# Shaping an antibody interface against 7,8-dihydroneopterin aldolase

The starting design was an antibody Fv modelled against 7,8-dihydroneopterin aldolase, a folate biosynthesis enzyme, from the PVC group of bacteria. Its heavy chain lay mainly across a hydrophobic helical surface, while its light chain met a more highly charged region alongside. All structures and binding outcomes described here were computed rather than measured.

Target sequence: MESKMDRIFIVDLKVMSLIGVYPEERESPQPLLINVALSCDLHAAGQSDVLEDTIDYHQLERSIVALVEESQVELLEVLAEQIAVLGLADMRVKEVVVRIEKTGALDASRAAAVEVIREQR

Starting design: VH: QVQLQQSGPELVRPGVSVKISCKGSGYNFLYSIIHWVKQSHAESLEWIGVILPLVGIINYNQKFKDKATMTVDISSSTAYLELARLTSEDSAIYYCARHELLETEPEYWGQGTLVTVSS VL: DIVMTQTPKFLLVSAGDKVTITCKASQSVEDPLTWYQQKPGQSPKLLIYYSDDRHTGVPDRFTGSGYGTDFTFTISTVQAEDLAVYFCQQLYLPPYTFGGGTKVEIK

Folding the sequences together gives this model.
């Protein structure tokens, strides 16, 4: 059984994006709700109280916003993959989970969503 | 086959700027991390910084913040390092190196670019 | 900045000898610690990543170990082709600093 690892979360990041394959979706941005979990060891930062010993999630949030706002991709899966790449850029991150919800995409449901899980190489 | 091909040697006078290129082939450039490294002599390697082609995120070693500018051109799979206001202390071999984040491709280094700053 | 202290600076050995090189970090770098080989006139080549994982195609005689601050790189039976400068680099916290290198020469 693998040891559980500490996590940092970016919770309910709201960003407007051109997303989807239908013509009307290519013409106007839609709101996406993004959640990111970063698995990493937080013990050092918890002991040292030094910013450098933890993941810079503020920088990561800014990078995600920039990526998503400029995105021309059609599939949530591609966007989730790209966000995972950003989460893994810090070698201290051992695993990233990215969940993207496209609100209003379904008639009888609150959202359509994808979730990708990627490990550090 | 993954390859990183760097531009040729530069012999320049002090005060001039130089721009080194690093062209990649055989891998997904967009999902790479590109590092730049300076080698002043056989036992002196210094990390200059890193750039992510996907979003252009740049992290510089503070020592090089006012000296170096890293950029990428995704369409040509090329990373660039510009060194400003050169002095003799900038004479070195400069390497680009690539890390793979989502593929099993190994880390690769360019062949190096010799920069010589003459008086 | 995390200082990587690499020892020894120089080794002169015979083919078949065991080579041991150490890197000590000024603070914990956990396990993203890499080892490179740079043969004369060549670029650095990755041998070991995450302290103890051999890169694809690297011979079994090259091994790494360690976690935190103390790291060891070993060539179990050195061969003439192993003449090179060896470097460690921590990839834990920017700036991603290198050790000072170990030049290995074969008699």

Residues are numbered sequentially along each chain, not by an antibody convention.

Heavy-chain L54 and V55 covered a patch formed by target L67, Q82, V85 and L86. Nearby, heavy-chain Y31, L101 and L102 surrounded target V85, and heavy-chain I33 rested on target A89. Light-chain Y50 and L91 met target M91, while light-chain Y92 and L93 lay against target R92 and E52, respectively. Light-chain D31 formed a salt bridge with target K94, whereas light-chain E30 sat close to another negative charge, target D41.

## The target's M91 loop and neighbouring helices

The first candidate carried light-chain P32I and ranked far higher than the starting design. The proline, in CDR-L1, had only grazed target M91 and K94, but isoleucine settled against M91 and R92. Its branched hydrocarbon probably made better use of the nonpolar surface offered by methionine and the stem of arginine. This candidate became the template, the best design so far and the base for further mutations.

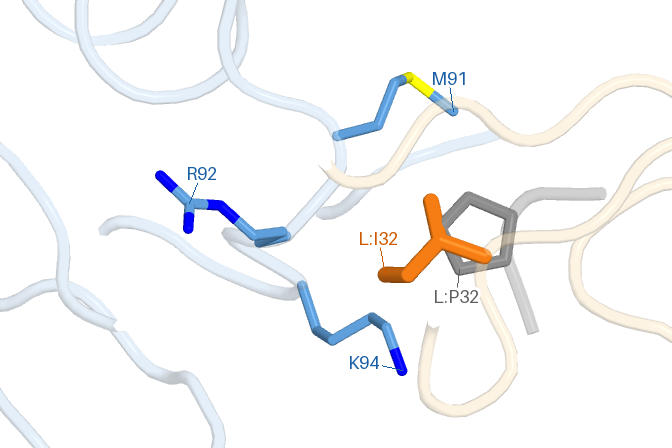
Light-chain P32I beside target M91, R92 and K94, with the old side chain in gray, the new one in orange and target residues in blue. Each close-up shows one of several predicted models, with close polar atoms joined by dashes; a bond that most other predictions lack is treated as absent in the text.

Heavy-chain V55I + I57K brought a predicted gain. Isoleucine at position 55 kept valine's contacts with target L67 and L86, offering those leucines a little more hydrocarbon. Position 57 stayed peripheral, trading a faint contact with target S63 for one with Q59. Elsewhere, light-chain Y92 gained a hydrogen bond to target D53. Fuller hydrophobic packing is a plausible explanation, although the effects of the two mutations could not be separated. Both entered the template.

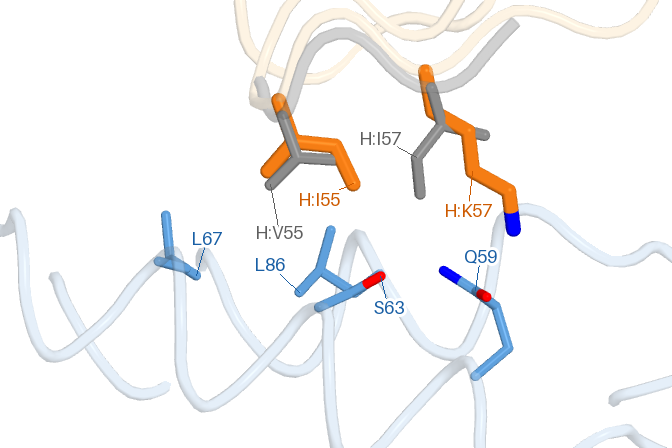
Heavy-chain V55I + I57K with target Q59, S63, L67 and L86.

With light-chain I32F, the modelled interaction got weaker. Phenylalanine lay against target R92 and K94, giving up isoleucine's packing with M91. Light-chain Y50 also lost its hydrogen bond to the target M91 backbone and its packing with M91 and Q120, although heavy-chain H99 gained a hydrogen bond to target Q120. The site apparently suited a compact aliphatic group better than a broad ring, which may have disturbed the nearby tyrosine. The template kept isoleucine.

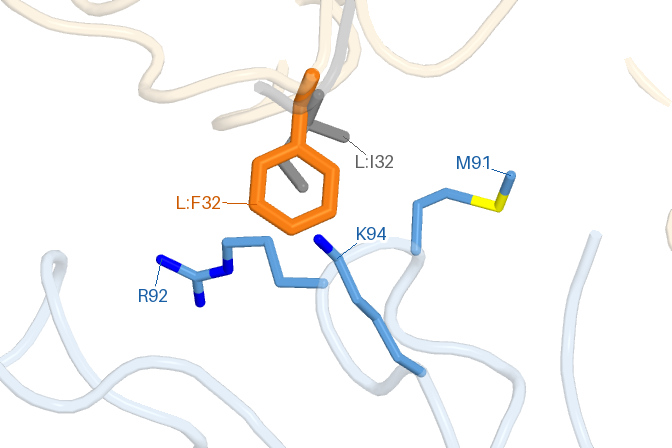
Light-chain I32F with target M91, R92 and K94.

Heavy-chain K57A + L102H + light-chain Y50K produced a large predicted loss. The antibody could no longer be placed reliably on the target, so only the old contacts offered clues. Heavy-chain K57 had been marginal, but heavy-chain L102 had nestled among target E81, V85 and R118. Light-chain Y50 had hydrogen-bonded to the target M91 backbone while lying against M91, K94 and Q120. Putting a more polar side chain at either packed site could have been costly, and none of the mutations was kept.

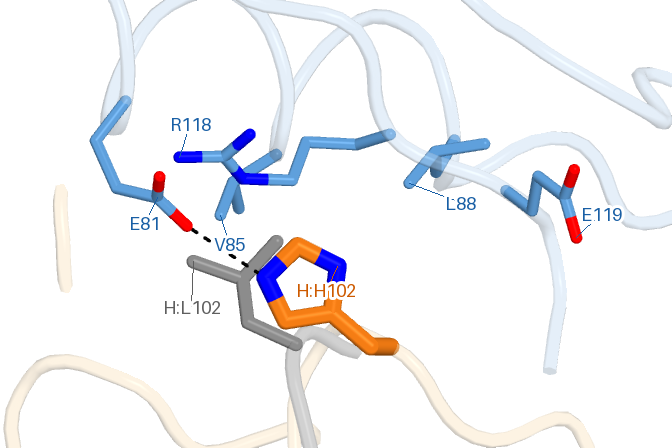
Heavy-chain L102H with target E81, V85, L88, R118 and E119.

## The charged rim at target D41 and R121

Heavy-chain E103D left the ranking essentially unchanged. The glutamate had only brushed target R121, and the shorter aspartate made no consistent contact. With the charge preserved and so little contact at stake, there was probably little to lose. The template retained glutamate.

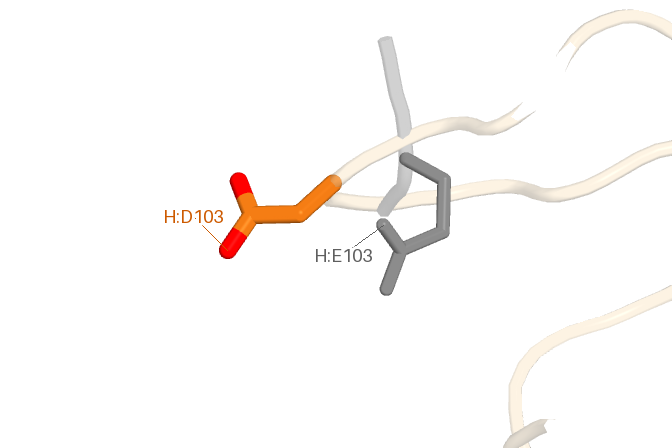
Heavy-chain E103D, with no target residue near enough to be drawn.

The candidate bearing heavy-chain H99I + light-chain E30Q + L91Q ranked higher. Glutamine at light-chain position 30 stayed against target D41, removed the pairing of like charges and formed a hydrogen bond to the D41 backbone. An amide has much the same shape as a carboxylate, but it is neutral and can donate hydrogen bonds. Light-chain Q91 still met target M91, and heavy-chain position 99 exchanged glancing contacts with target M91 and Q120 for one with R121.

Farther away, heavy-chain Y31 gained a hydrogen bond to target Q82 and heavy-chain E107 a salt bridge to target R121, while light-chain Y50 stopped packing against target M91. Relief of repulsion may have helped, but no mutation was tested alone. All three were carried into the template.

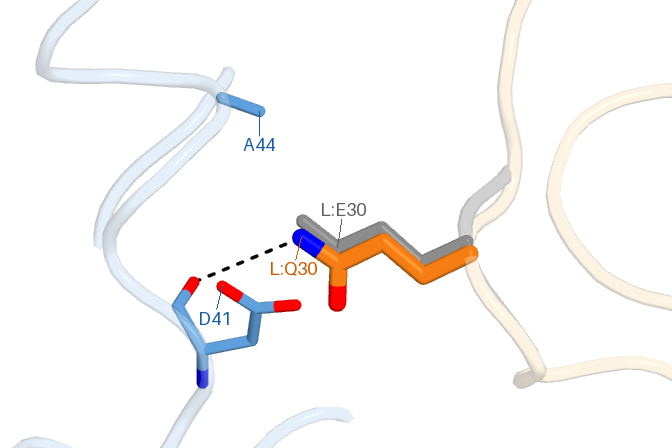
Light-chain E30Q with target D41 and A44.

## The helical face and its margins

Heavy-chain I33L + light-chain D52S + H55D ranked about level with the template. Leucine rested on target A89, where isoleucine had only skimmed A89 and M91, and heavy-chain P106 came against target R121. Neither light-chain position had a steady contact before or after mutation. The added packing brought no evident advantage, and the mutations were set aside.

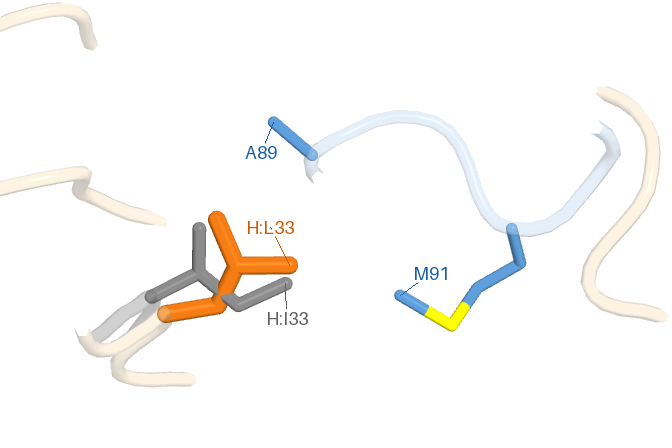
Heavy-chain I33L with target A89 and M91.

Heavy-chain L54R + light-chain L93F made the modelled interaction much weaker. Heavy-chain L54 had fitted among target L67, Q82, V85 and L86. Arginine still lay against L67 and formed hydrogen bonds to its backbone and to Q82, but it no longer covered V85 or L86. Light-chain F93 met target E52 as leucine had.

Some contacts appeared elsewhere, but heavy-chain Y31 and L101 lost their packing with target V85 and A89, respectively, and light-chain Q30 lost its hydrogen bond. The likeliest reading is that new polar bonds could not repay the cost of putting a charge on a hydrophobic patch, though the phenylalanine may also have contributed. Neither mutation was retained.

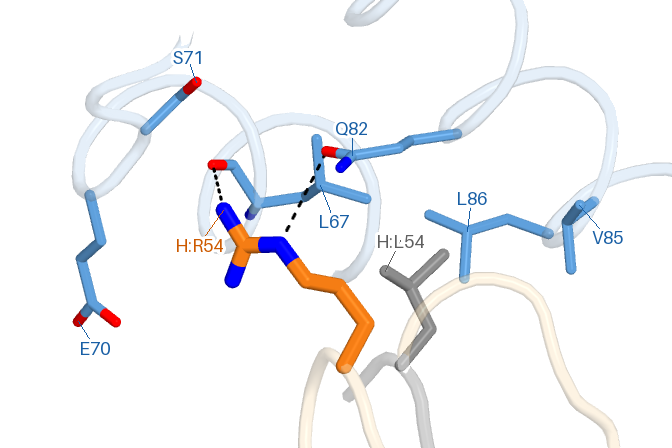
Heavy-chain L54R with target L67, E70, S71, Q82, V85 and L86.

Heavy-chain L54I + I99V + light-chain I32L gave a predicted loss. Isoleucine at heavy-chain position 54 reached target L67 and Q82 but not V85 or L86. Heavy-chain V99 lacked isoleucine's faint contact with target R121, while light-chain L32 preserved the contacts with target M91 and R92. Despite some new packing elsewhere, heavy-chain Y31 and light-chain Q30 both lost their hydrogen bonds. Isoleucine branches closer to the backbone than leucine, so shape may have mattered at position 54, although this combination could not establish it. The template stood.

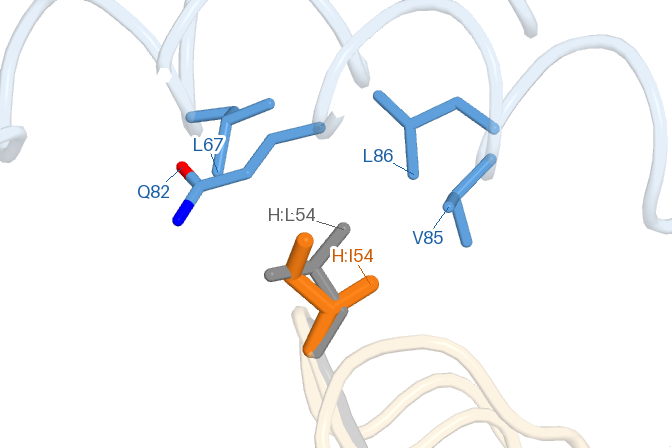
Heavy-chain L54I with target L67, Q82, V85 and L86.

Heavy-chain T104S made no appreciable difference to the ranking. Threonine and serine both just reached target R121, suggesting that threonine's methyl group did little at the interface. Heavy-chain P106 again gained packing with target R121, and the mutation was not adopted.

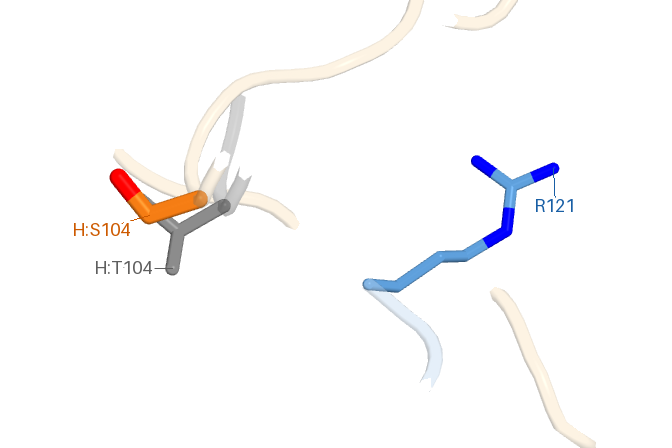
Heavy-chain T104S with target R121.

For heavy-chain T104S + light-chain D53N, the modelled interaction stayed about as strong as the template's. The serine and heavy-chain P106 behaved as before, and light-chain position 53 had no steady partner as either an acid or an amide. Neutralizing a charge that did not engage the target seemed to offer little, and neither mutation went forward.

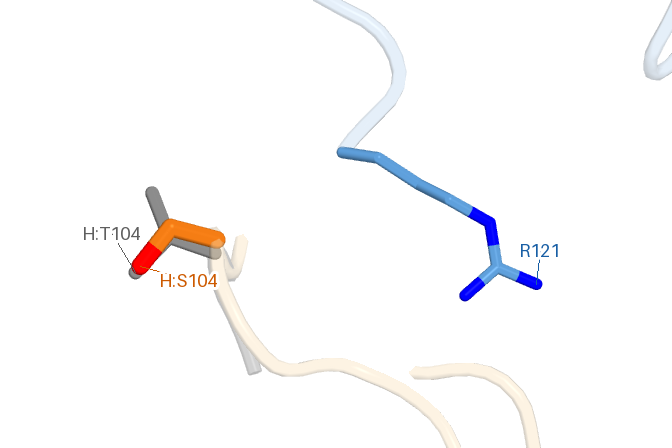
Heavy-chain T104S, from the paired mutation, with target R121.

Heavy-chain I33L + G56R yielded neither a clear predicted gain nor a loss. Leucine again sat against target A89, while position 56 made no lasting contact as glycine or arginine. The arginine was presumably tolerated because it stayed clear of the hydrophobic patch, despite being next in sequence to residues that covered it. The template was unchanged.

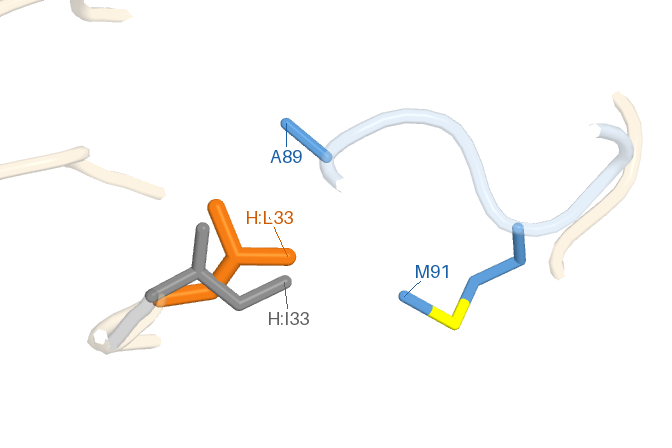
Heavy-chain I33L, from the paired mutation, with target A89 and M91.

## Contacts across both variable domains

Heavy-chain L101I + light-chain Y92N + L93E ranked lower. Heavy-chain I101 retained the contacts with target L88 and A89 and added V85. Light-chain Y92 had lain along target R92, bonded to it through the binder's backbone and hydrogen-bonded to target D53, whereas asparagine scarcely reached R92. Light-chain E93 gave up leucine's packing with target E52 and brought a negative charge near target D53. Light-chain Q30 also lost its hydrogen bond. These changes pointed toward the light-chain mutations as the cause without proving it, and all three mutations were dropped.

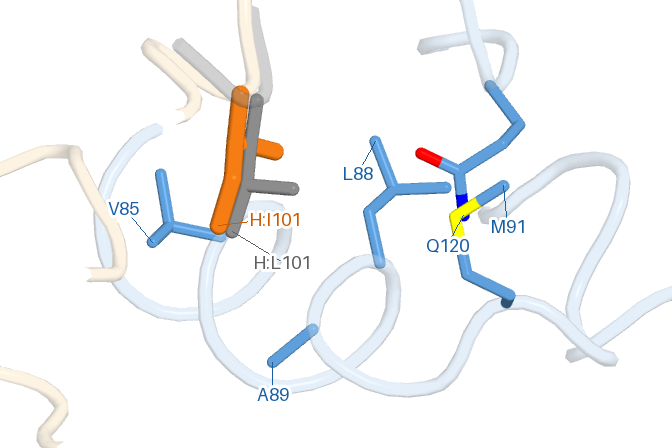
Heavy-chain L101I with target V85, L88, A89, M91 and Q120.

Tested alone, heavy-chain I33L ranked on a par with the template. The closer contact with target A89 returned, while target R121 exchanged its salt bridge to heavy-chain E107 for a hydrogen bond to light-chain Y49. In agreement with the earlier combinations, either isomer appeared to serve at this position, and isoleucine stayed.

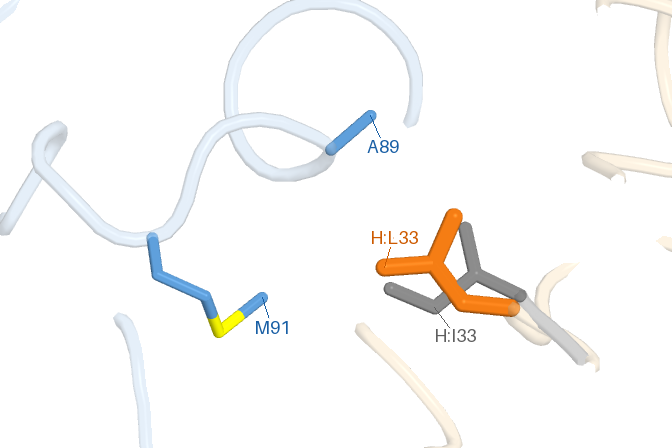
Heavy-chain I33L alone, with target A89 and M91.

Heavy-chain L102R + T104D + light-chain D31R led to a large predicted loss. Arginine at heavy-chain position 102 kept the contact with target V85 but lost E81 and R118, perhaps repelled by the latter's positive charge. Heavy-chain D104 remained at the fringe of target R121. Reversing the charge at light-chain position 31 removed its salt bridge to target K94, which paired with light-chain D53 instead. The hydrogen bonds from heavy-chain Y31 and light-chain Q30 also disappeared. Either arginine could have accounted for much of the loss, and the candidate was discarded.

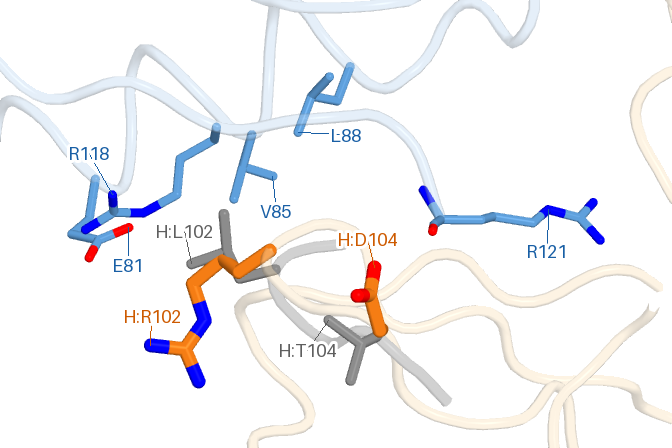
Heavy-chain L102R + T104D with target E81, V85, L88, R118 and R121.

## The interface as a whole

The best design combined heavy-chain V55I + I57K + H99I with light-chain P32I + E30Q + L91Q. It ranked far higher than the starting design, and its interface was predicted with confidence.

Final design: VH: QVQLQQSGPELVRPGVSVKISCKGSGYNFLYSIIHWVKQSHAESLEWIGVILPLIGKINYNQKFKDKATMTVDISSSTAYLELARLTSEDSAIYYCARIELLETEPEYWGQGTLVTVSS VL: DIVMTQTPKFLLVSAGDKVTITCKASQSVQDILTWYQQKPGQSPKLLIYYSDDRHTGVPDRFTGSGYGTDFTFTISTVQAEDLAVYFCQQQYLPPYTFGGGTKVEIK

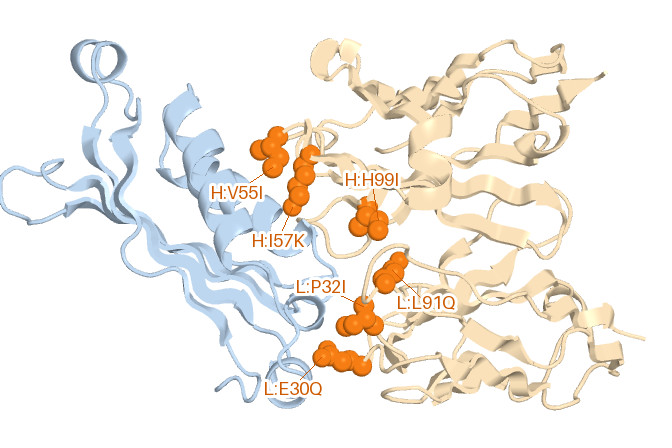
The whole final complex, with the target in pale blue, the binder in pale orange and side chains that differ from the start as orange spheres.

On the target's helical face, the predictions favored aliphatic side chains: heavy-chain L54 and I55 over target L67 and L86, and heavy-chain L101 and L102 around target V85, L88 and A89, with heavy-chain Y31 bonding to target Q82. At the target's M91 and R92 loop, the clearest individual preference was for isoleucine at light-chain position 32, accompanied by light-chain Y50 and Y92, whose rings pack and whose hydroxyls can form hydrogen bonds. Around the rim, the favored design placed neutral light-chain Q30 beside target D41, and acidic light-chain D31 and heavy-chain E107 opposite target K94 and R121.

The predictions disfavored proline or phenylalanine at light-chain position 32. Less directly, because the mutations came in groups, they argued against arginine at heavy-chain positions 54 and 102, replacing light-chain Y50 or Y92, and setting like charges beside target D53 or K94. The substitutions tried at heavy-chain positions 33, 56, 103 and 104 made little difference. Overall, the predictions favored a binder with closely fitting hydrophobic side chains on the target's nonpolar patches and neutral or complementary partners for the charges around them.